The binding site on this target, the UblA domain of the Colletotrichum autophagy protein ATG5, poses a mixed chemical problem. Its strands and an adjoining helix expose nonpolar side chains and backbone groups among lysine and arginine residues, so a binder must cover hydrophobic surface while accommodating polar atoms and positive charge.

Target sequence: MDSIPQTLWDAKVPLHITHPSHPNTPLITSLPRFSYLALLVPRCSAFFRSQVSAFHHEELLLRNLPLGLLVDLYQPSLPWRLTVSDGDSWDISDTFLNCVKEVS

Starting antibody Fv: VH: QVQLQESGPGLVKPSETLSLTCTVSGFSFSSSLWSWIRQPPGKGLEWIGYIFYKGLTNFHSPLKSRVTISVDTSKNQFSLKLSSVTAADTAVYYCAKADLDSESSEYGGPNFDYWGQGTLVTVSS VL: DIQMTQSPSSLSASVGDRVTITCRASENIYNNLAWYQQKQGKAPKLLLYAADKLEDGVPSRFSGSGSGTDYTLTISSLQPEDFATYFCQHSYSIPWTFGQGTKLEIK

The two are predicted to dock like this:
């Protein structure tokens, strides 16, 4: 068995996350490529003291895909500078909730 | 085992640039936050700034215009440059490392779990 | 900038005493607080992070508590090696700042 693809999925992506209402409070972390940004929503909401619902690369709303796939699609500079938003909770909340329920 | 060691000149003339290097062993730069912190003699600690990964930096606001922090991964080193120094920049300078544990970071920001020994830099004419 | 104010600035205590040091932030820091010990001539050593989490290898006589703007470091039974200066630090917003320090002297 060749472990090269699995090793790439285990690699960590350095993340620098900001909220527009709190420009001086960056959340600095890293996640494996197989992870999802949605798993950071509770941490971001607690840290930024808001109801975080979405992640943006520049102005683009990111879909709930594996982090490694998002990195490969957007090829960002590392550490990846992401912005969170408190978007319409109906659309984004339902998307995350449905995704979590389907996986579990 | 992570070890950090500061090196550089102990005496710098006013208006010149203070330049220090931190040599790191036992860890890679790719998943950590690296910082410089200083302590004037007999006084408290002052955070100078950090570099995350290879190039994302943030600095203490009063120092921002005079500070550069950079990384040389081939030498396992990160460096501090502080320009236009005055006597107020006389201090013990520490390099430090913080871990970024993705599973436990909900409780807060970085904590500096490894420190160098510190090096005194005196700014004197 | 968030200012960190420690109290007291210094204190004397005997071996076996319970010691309490407080740290007040000028704004809520939401438990983004660390405590450091610094012995004279040495680098600071991390004791606690996230307000109340004990760093590996730190004796259990050290504990932290608090929330919001008010935080406390407690040494439950002072030992001779605990003679040092103690600093709190927040890491919530840039810049990350330290308290002015509390010097603990043994009677």
């Amino acid at each position: 068995m060749d472990s090269i693809p699995q090793t790439l999925w285990d690699a960590k992506v350095p993340l620098h996350i900001t909220h527009p209402s709190h420009p001086n409070t960056p959340l600095i972390t890293s996640l494996p490529r197989f992870s999802y940004l949605a798993l950071l929503v509770p941490r971001c909401s607690a840290f930024f003291r808001s109801q975080v619902s979405a992640f943006h690369h520049e102005e683009l709303l990111l879909r709930n895909l594996p982090l490694g796939l998002l990195v490969d699609l957007y090829q960002p500079s590392l550490p990846w500078r992401l912005t969170v938003s408190d978007g319409d909770s109906w659309d984004i909340s339902d998307t995350f909730l449905n995704c979590v329920k389907e996986v579990s | 085992q992570v070890q950090l060691q500061e090196s550089g000149p102990g005496l710098v003339k006013p208006s010149e640039t203070l330049s220090l290097t931190c040599t790191v062993s036992g860890f890679s730069f790719s998943s950590s936050l690296w910082s410089w912190i200083r302590q004037p003699p007999g006084k408290g600690l002052e955070w100078i700034g950090y570099i995350f990964y290879k190039g994302l930096t943030n600095f203490h606001s009063p120092l921002k215009s005079r500070v550069t922090i950079s990384v040389d991964t081939s030498k396992n080193q990160f460096s501090l440059k502080l320009s236009s120094v005055t006597a107020a920049d006389t201090a013990v300078y520490y390099c430090a490392k913080a871990d970024l544990d993705s599973e436990s970071s909900e409780y807060g920001g970085p904590n500096f779990d490894y420190w160098g020994q510190g090096t005194l830099v005196t700014v004197s004419s | 900038d968030i200012q960190m104010t420690q109290s007291p600035s210094s204190l004397s205590a005997s071996v076996g005493d319970r010691v309490t040091i407080t740290c007040r932030a000028s704004e809520n820091i939401y438990n983004n607080l660390a405590w450091y010990q610094q012995k004279q001539g040495k680098a600071p050593k991390l004791l606690l992070y996230a307000a109340d989490k004990l760093e590996d290898g730190v004796p259990s006589r050290f504990s932290g508590s608090g929330s919001g703007t008010d935080y406390t470091l407690t040494i439950s039974s002072l030992q001779p090696e605990d003679f040092a200066t103690y600093f709190c630090q927040h890491s919530y917003s840039i810049p990350w700042t330290f308290g002015q320090g509390t010097k603990l002297e043994i009677k």

All structures and binding outcomes are computed predictions, and none has been tested experimentally. Numbering is sequential along each chain. Antibody residues carry the prefix VH or VL, and unprefixed residues belong to ATG5.

In the starting model, VH L33, VH Y50 and VH L100 gather around the strand residue I28, while VH F52, VH Y53 and VH L56 cover a patch that includes P14, H16 and P79. The light chain meets F47 and R49 at the end of the helix, and the loop from N24 to P26. Each mutant is compared with its parent sequence, the best design up to that point.

## Mutant 1: VL Y30F

The VL Y30F mutant is predicted to engage the target about as strongly as the parent sequence, which is retained. In CDR-L1, phenylalanine lies against R49 just as tyrosine does, suggesting that the hydroxyl contributes little.

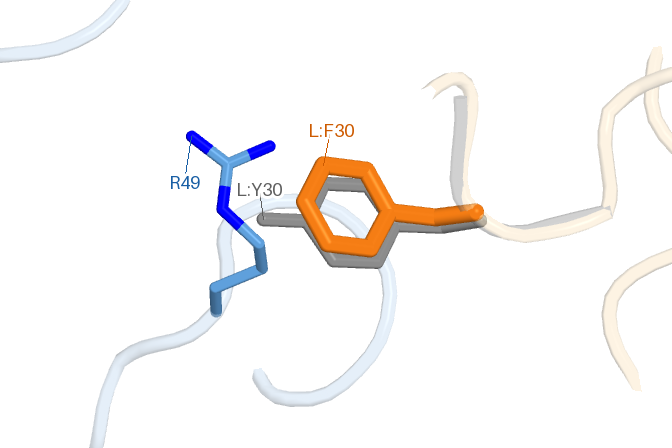
VL Y30F beside R49, with the old side chain gray, the new one orange and target residues blue. Here and below, any dashes link polar atoms that lie close in one sampled model; the text counts only contacts that most of the models share.

## Mutant 2: VH S30K

VH S30K seems not to matter for predicted binding and is not kept. The CDR-H1 serine only grazes P14, and lysine finds no lasting partner. A backbone hydrogen bond appears between VH Y107 and R43, without evident benefit.

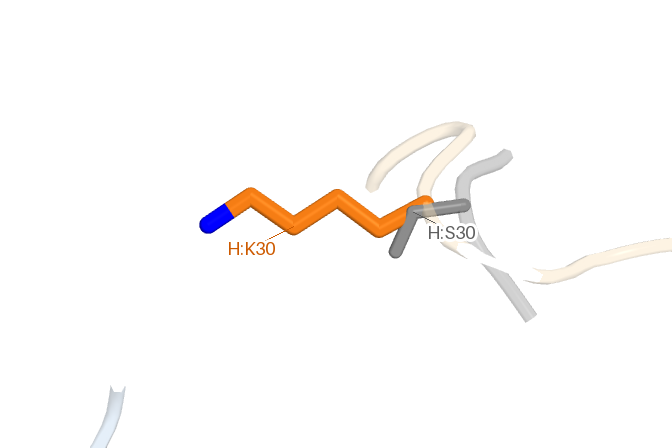
VH S30K, with no target residue near enough to be drawn.

## Mutant 3: VH G109Q

The computed outcome of VH G109Q is an improvement in target engagement, and this mutant becomes the parent sequence. Glycine at this CDR-H3 position makes no stable contact. Glutamine hydrogen-bonds to the backbone of P26 and I28 and rests against L27 and F47. Its amide probably satisfies exposed backbone groups while its methylenes fill space between strand and helix.

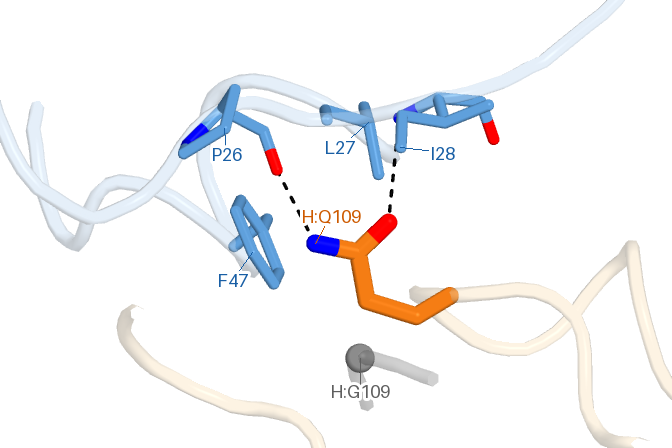
VH G109Q with P26, L27, I28 and F47.

## Mutant 4: VH L56R

The VH L56R mutant shows reduced binding in the prediction and is discarded. The CDR-H2 leucine lies across H16, P79 and R81, whereas arginine keeps only R81 and brings a like charge close to it. Repulsion may displace the loop, since VH F52 loses L15 and VH Y53 loses P14 and L78. A new backbone hydrogen bond from VH L100 to S30 does not compensate.

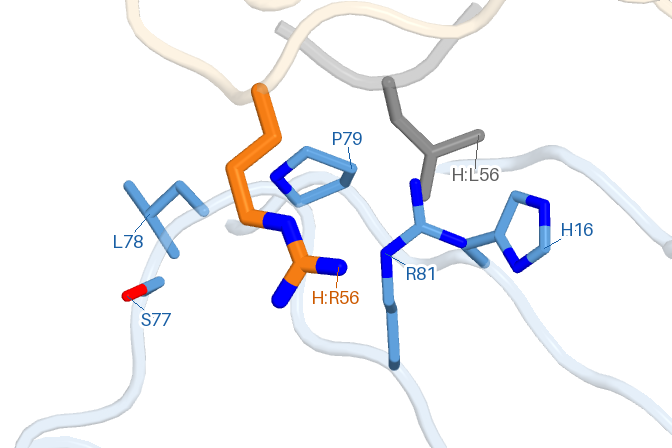
VH L56R with H16, S77, L78, P79 and R81.

## Mutant 5: VL Y30F

Once VL Y30F is introduced alongside VH Q109, the antibody is expected to bind neither more tightly nor more weakly, and the parent sequence stands. Either ring again contacts R49, so the hydroxyl appears dispensable in this background too.

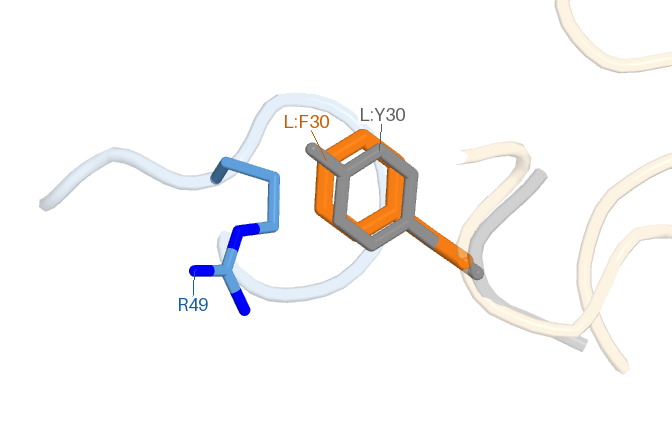
VL Y30F next to R49.

## Mutant 6: VH S31T

No effect on affinity is expected from VH S31T, which is not adopted. Serine has no steady partner here, while threonine reaches K12 and P14. The added methyl group may bury too little surface to count.

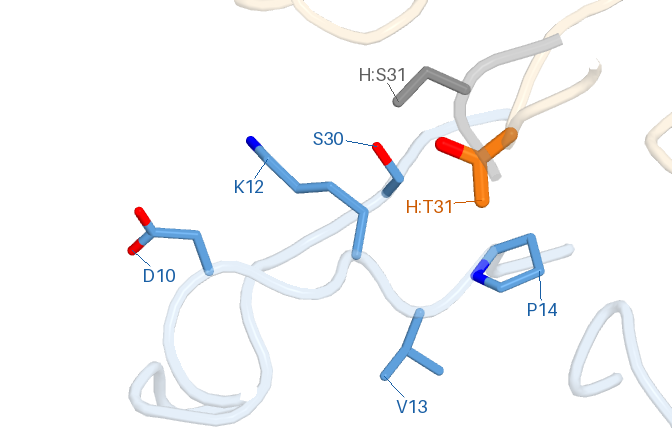
VH S31T with nearby residues including K12 and P14.

## Mutant 7: VH E106F

The VH E106F mutant is modelled as engaging the target about as well as the parent sequence, and is set aside. Glutamate and phenylalanine both merely brush R43, and VH Q109 loses contact with L27. In this background the CDR-H3 carboxylate forms no salt bridge, which may explain why its removal is tolerated.

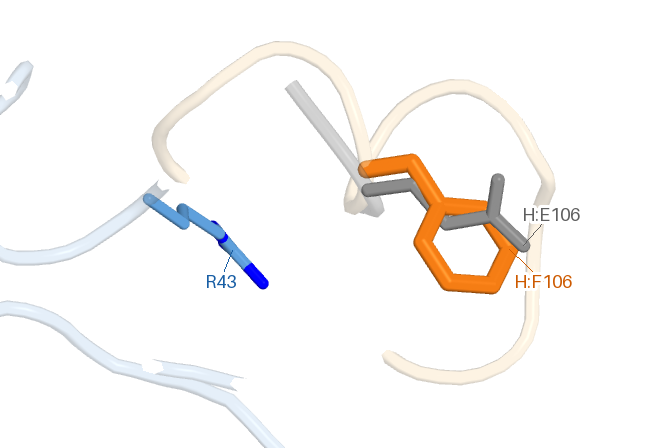
VH E106F near R43.

## Mutant 8: VH P110L

VH P110L appears to hurt predicted binding severely and is rejected. Leucine contacts I28 as proline does, but the surroundings change. The backbone hydrogen bond to R43 passes from VH G108 to VH E106, VH F52 loses H16, and VH L56 loses R81. Proline restricts backbone rotation, so its likely role is to hold CDR-H3 in a shape that fits the site.

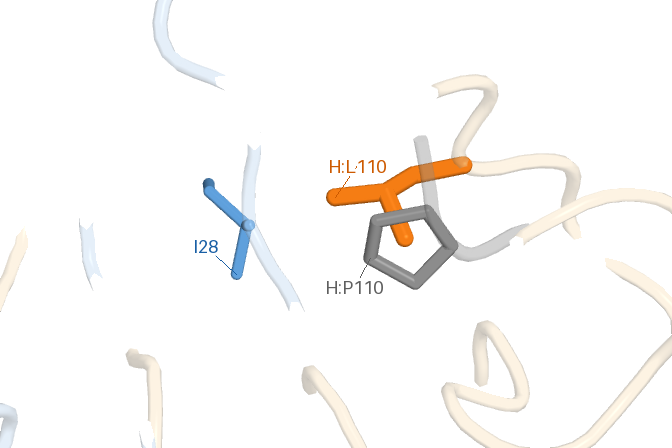
VH P110L against I28.

## Mutant 9: VH N58L

For target engagement, the predicted result of VH N58L is a loss, so asparagine stays. It makes only marginal contact with P26, and leucine makes no stable contact at all. The contacts of VH F52 with H16, VH L56 with R81 and VH Q109 with L27 disappear. Asparagine may support the CDR-H2 conformation, although its own target contacts do not explain the result.

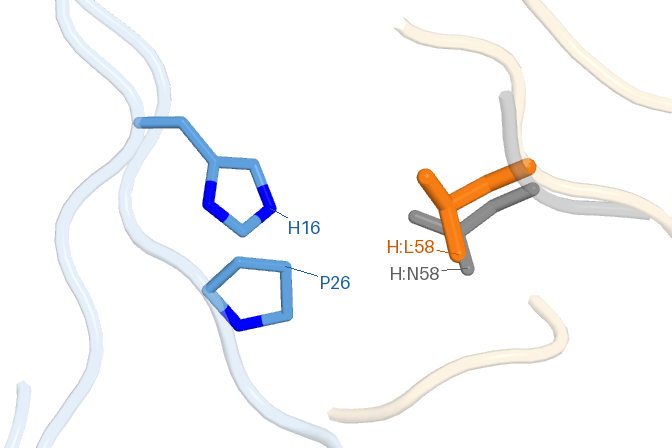
VH N58L with H16 and P26.

## Mutant 10: VL Y30Q

The VL Y30Q mutant shows improved computed binding and becomes the parent sequence, carrying VH Q109 with it. Glutamine preserves the contact with R49, and the gains arise in CDR-L3: VL Y92 hydrogen-bonds to the F47 backbone and VL S93 meets T25. Since exchanging one ring for another is neutral, a slimmer, flexible polar side chain plausibly lets the neighbouring loop settle closer.

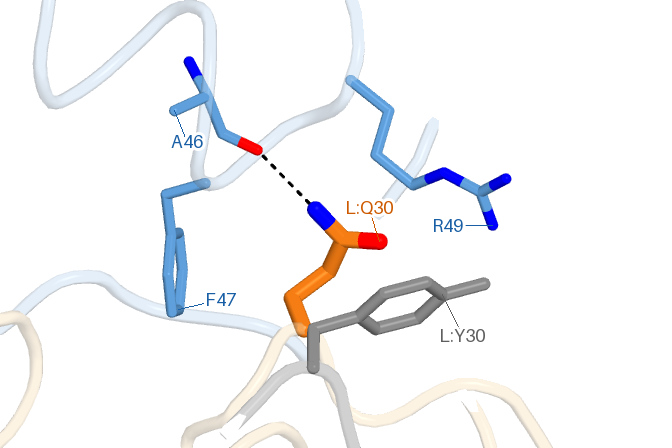
VL Y30Q with A46, F47 and R49.

## Mutant 11: VH S31R

With VH S31R in place, binding is predicted to be neither tighter nor weaker, and serine is retained. In this parent sequence serine just reaches K12, whereas arginine extends to W9, lying against it and hydrogen-bonding to its backbone. As with threonine, extra contact brings no advantage, perhaps because it is peripheral.

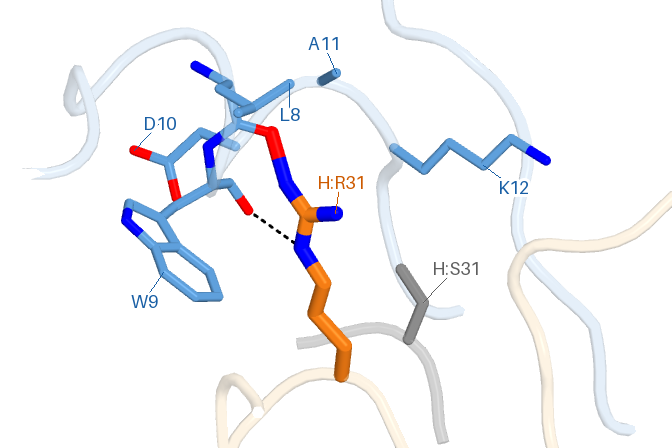
VH S31R beside the target segment from L8 to K12.

## Mutant 12: VH Q109G

The expected effect of the reversion VH Q109G on affinity is detrimental, and glutamine is kept. Glycine gives up the hydrogen bonds to the P26 and I28 backbone and the contact with F47. The adjacent VH G108 also loses its backbone hydrogen bond to R43, suggesting that glutamine steadies this stretch of CDR-H3.

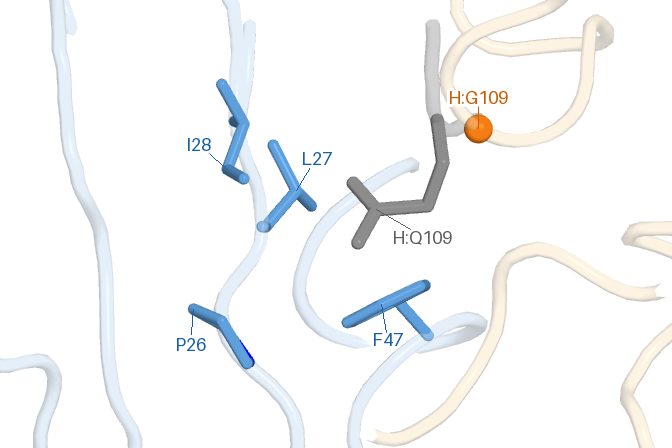
VH Q109G with P26, L27, I28 and F47.

## Mutant 13: VH D101T

The VH D101T mutant is predicted to engage ATG5 about as strongly as the parent sequence and is not carried forward. Aspartate sits at the limit of contact with K12 and S30, and threonine has no consistent partner. The negative charge seems to contribute little, despite the nearby lysine.

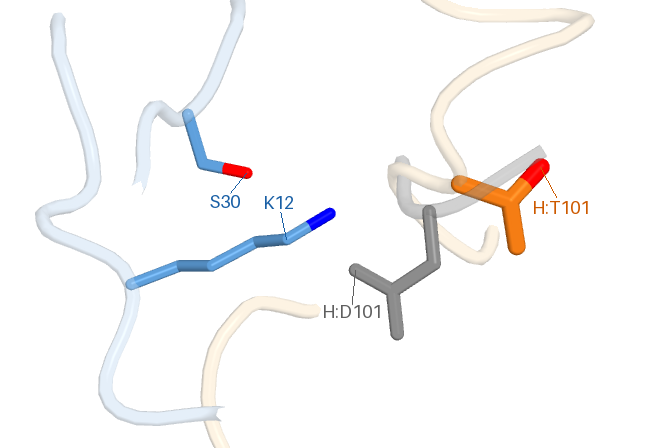
VH D101T with K12 and S30.

## Mutant 14: VH F52A

VH F52A seems to make no difference to modelled binding, and phenylalanine remains. The ring spans P14, L15, H16, I28 and P79, while alanine retains only P79, and VH Y53 loses P14, L78 and P79. New contacts may offset these losses: VH Y50 hydrogen-bonds to H16, VH K54 meets S77, and VH L100 reaches P14. An extensively contacting residue is therefore not necessarily indispensable.

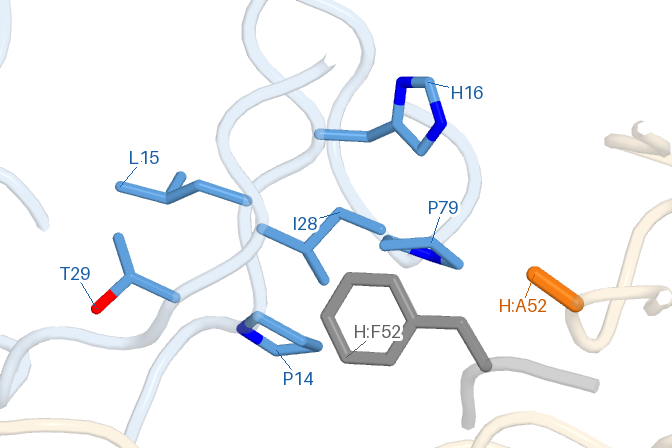
VH F52A with P14, L15, H16, I28, T29 and P79.

## Mutant 15: VH G108T

The predicted outcome of VH G108T is better engagement, and the substitution joins VH Q109 and VL Q30 in the parent sequence. Threonine keeps the backbone hydrogen bond that glycine makes to R43. Earlier in CDR-H3, backbone hydrogen bonds form from VH D101 and VH S102 to K12, and from VH S105 to T29. The β-branched residue probably restricts the loop to a conformation that lies along the target strands.

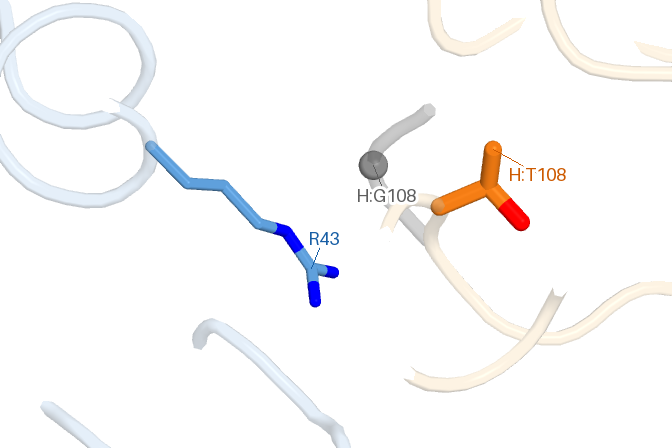
VH G108T beside R43.

## Mutant 16: VH G55S

The VH G55S mutant shows weaker computed binding and is dropped. Serine adds a hydrogen bond to the L78 backbone where the CDR-H2 glycine has no stable contact. However, the backbone hydrogen bonds to K12 and T29 gained with VH T108 vanish, although VH S102 now leans on K12 and VH Y107 on R43. The local gain may shift the antibody at the expense of CDR-H3.

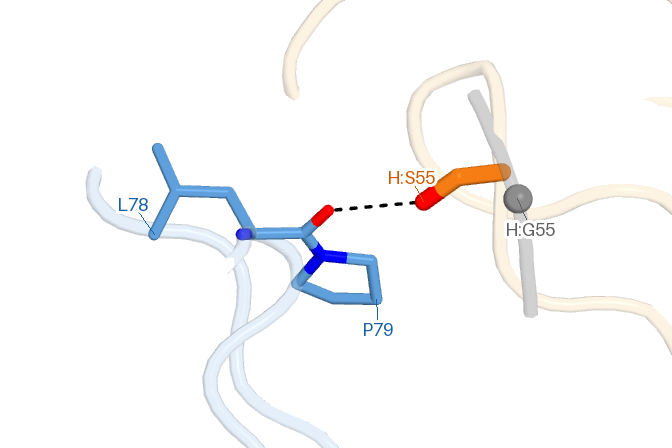
VH G55S with L78 and P79.

## Mutant 17: VH Q109F

Once VH Q109F is introduced, the antibody becomes a far weaker binder in the model, and the parent sequence stands. Glutamine here hydrogen-bonds to R43 and to the P26 and I28 backbone, and contacts F47. Phenylalanine holds none of these. VH D101 and VH S102 lose their backbone bonds to K12 and VH F52 loses H16, while only VH S105 gains a backbone bond, to R43. Together with the glycine reversion, this suggests that the position needs hydrogen-bonding ability and that bulk cannot replace it.

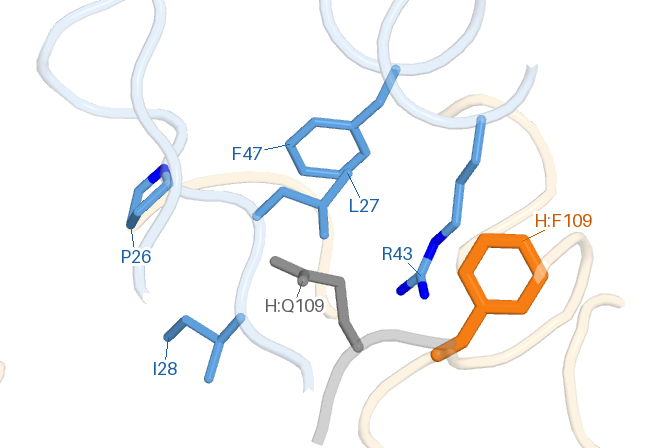
VH Q109F with P26, L27, I28, R43 and F47.

## Final design and site preferences

The best design is mutant 15, which combines VH G109Q, VL Y30Q and VH G108T and is predicted to bind far better than the starting Fv.

Final sequence: VH: QVQLQESGPGLVKPSETLSLTCTVSGFSFSSSLWSWIRQPPGKGLEWIGYIFYKGLTNFHSPLKSRVTISVDTSKNQFSLKLSSVTAADTAVYYCAKADLDSESSEYTQPNFDYWGQGTLVTVSS VL: DIQMTQSPSSLSASVGDRVTITCRASENIQNNLAWYQQKQGKAPKLLLYAADKLEDGVPSRFSGSGSGTDYTLTISSLQPEDFATYFCQHSYSIPWTFGQGTKLEIK

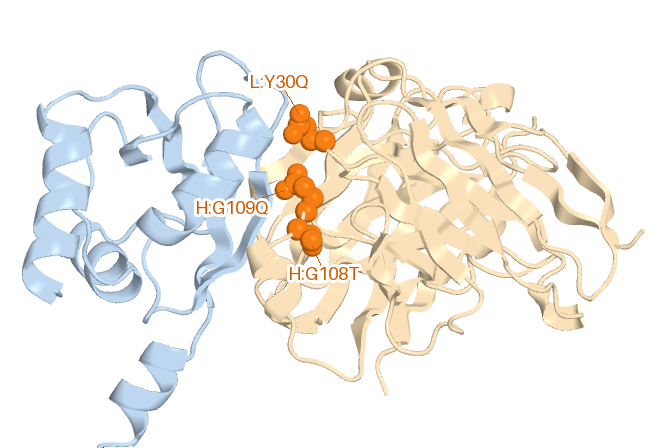
The final complex, with the target pale blue, the binder pale orange and side chains that differ from the start as orange spheres.

The predictions favor a conformationally restrained CDR-H3 that hydrogen-bonds to the target strands and to R43. Glutamine at VH 109 supplies the polar anchor beside P26, I28 and F47, with threonine at VH 108 and proline at VH 110 probably setting the loop shape. At VL 30, beside R49, glutamine is preferred to an aromatic ring. Nonpolar side chains cover I28 and the patch around P14 and P79, where leucine suits VH 56 but the ring at VH 52 is replaceable. The substitutions tried at VH 30, 31, 101 and 106 are neutral, although VH E106 forms a salt bridge with K12 in the final model, a setting in which it has not been varied.

The models disfavor positive charge at VH 56 next to R81, glycine or phenylalanine at VH 109, and leucine in place of VH P110 or VH N58. They also favor keeping VH G55, where a new local hydrogen bond comes at the cost of those that hold CDR-H3 against K12 and T29.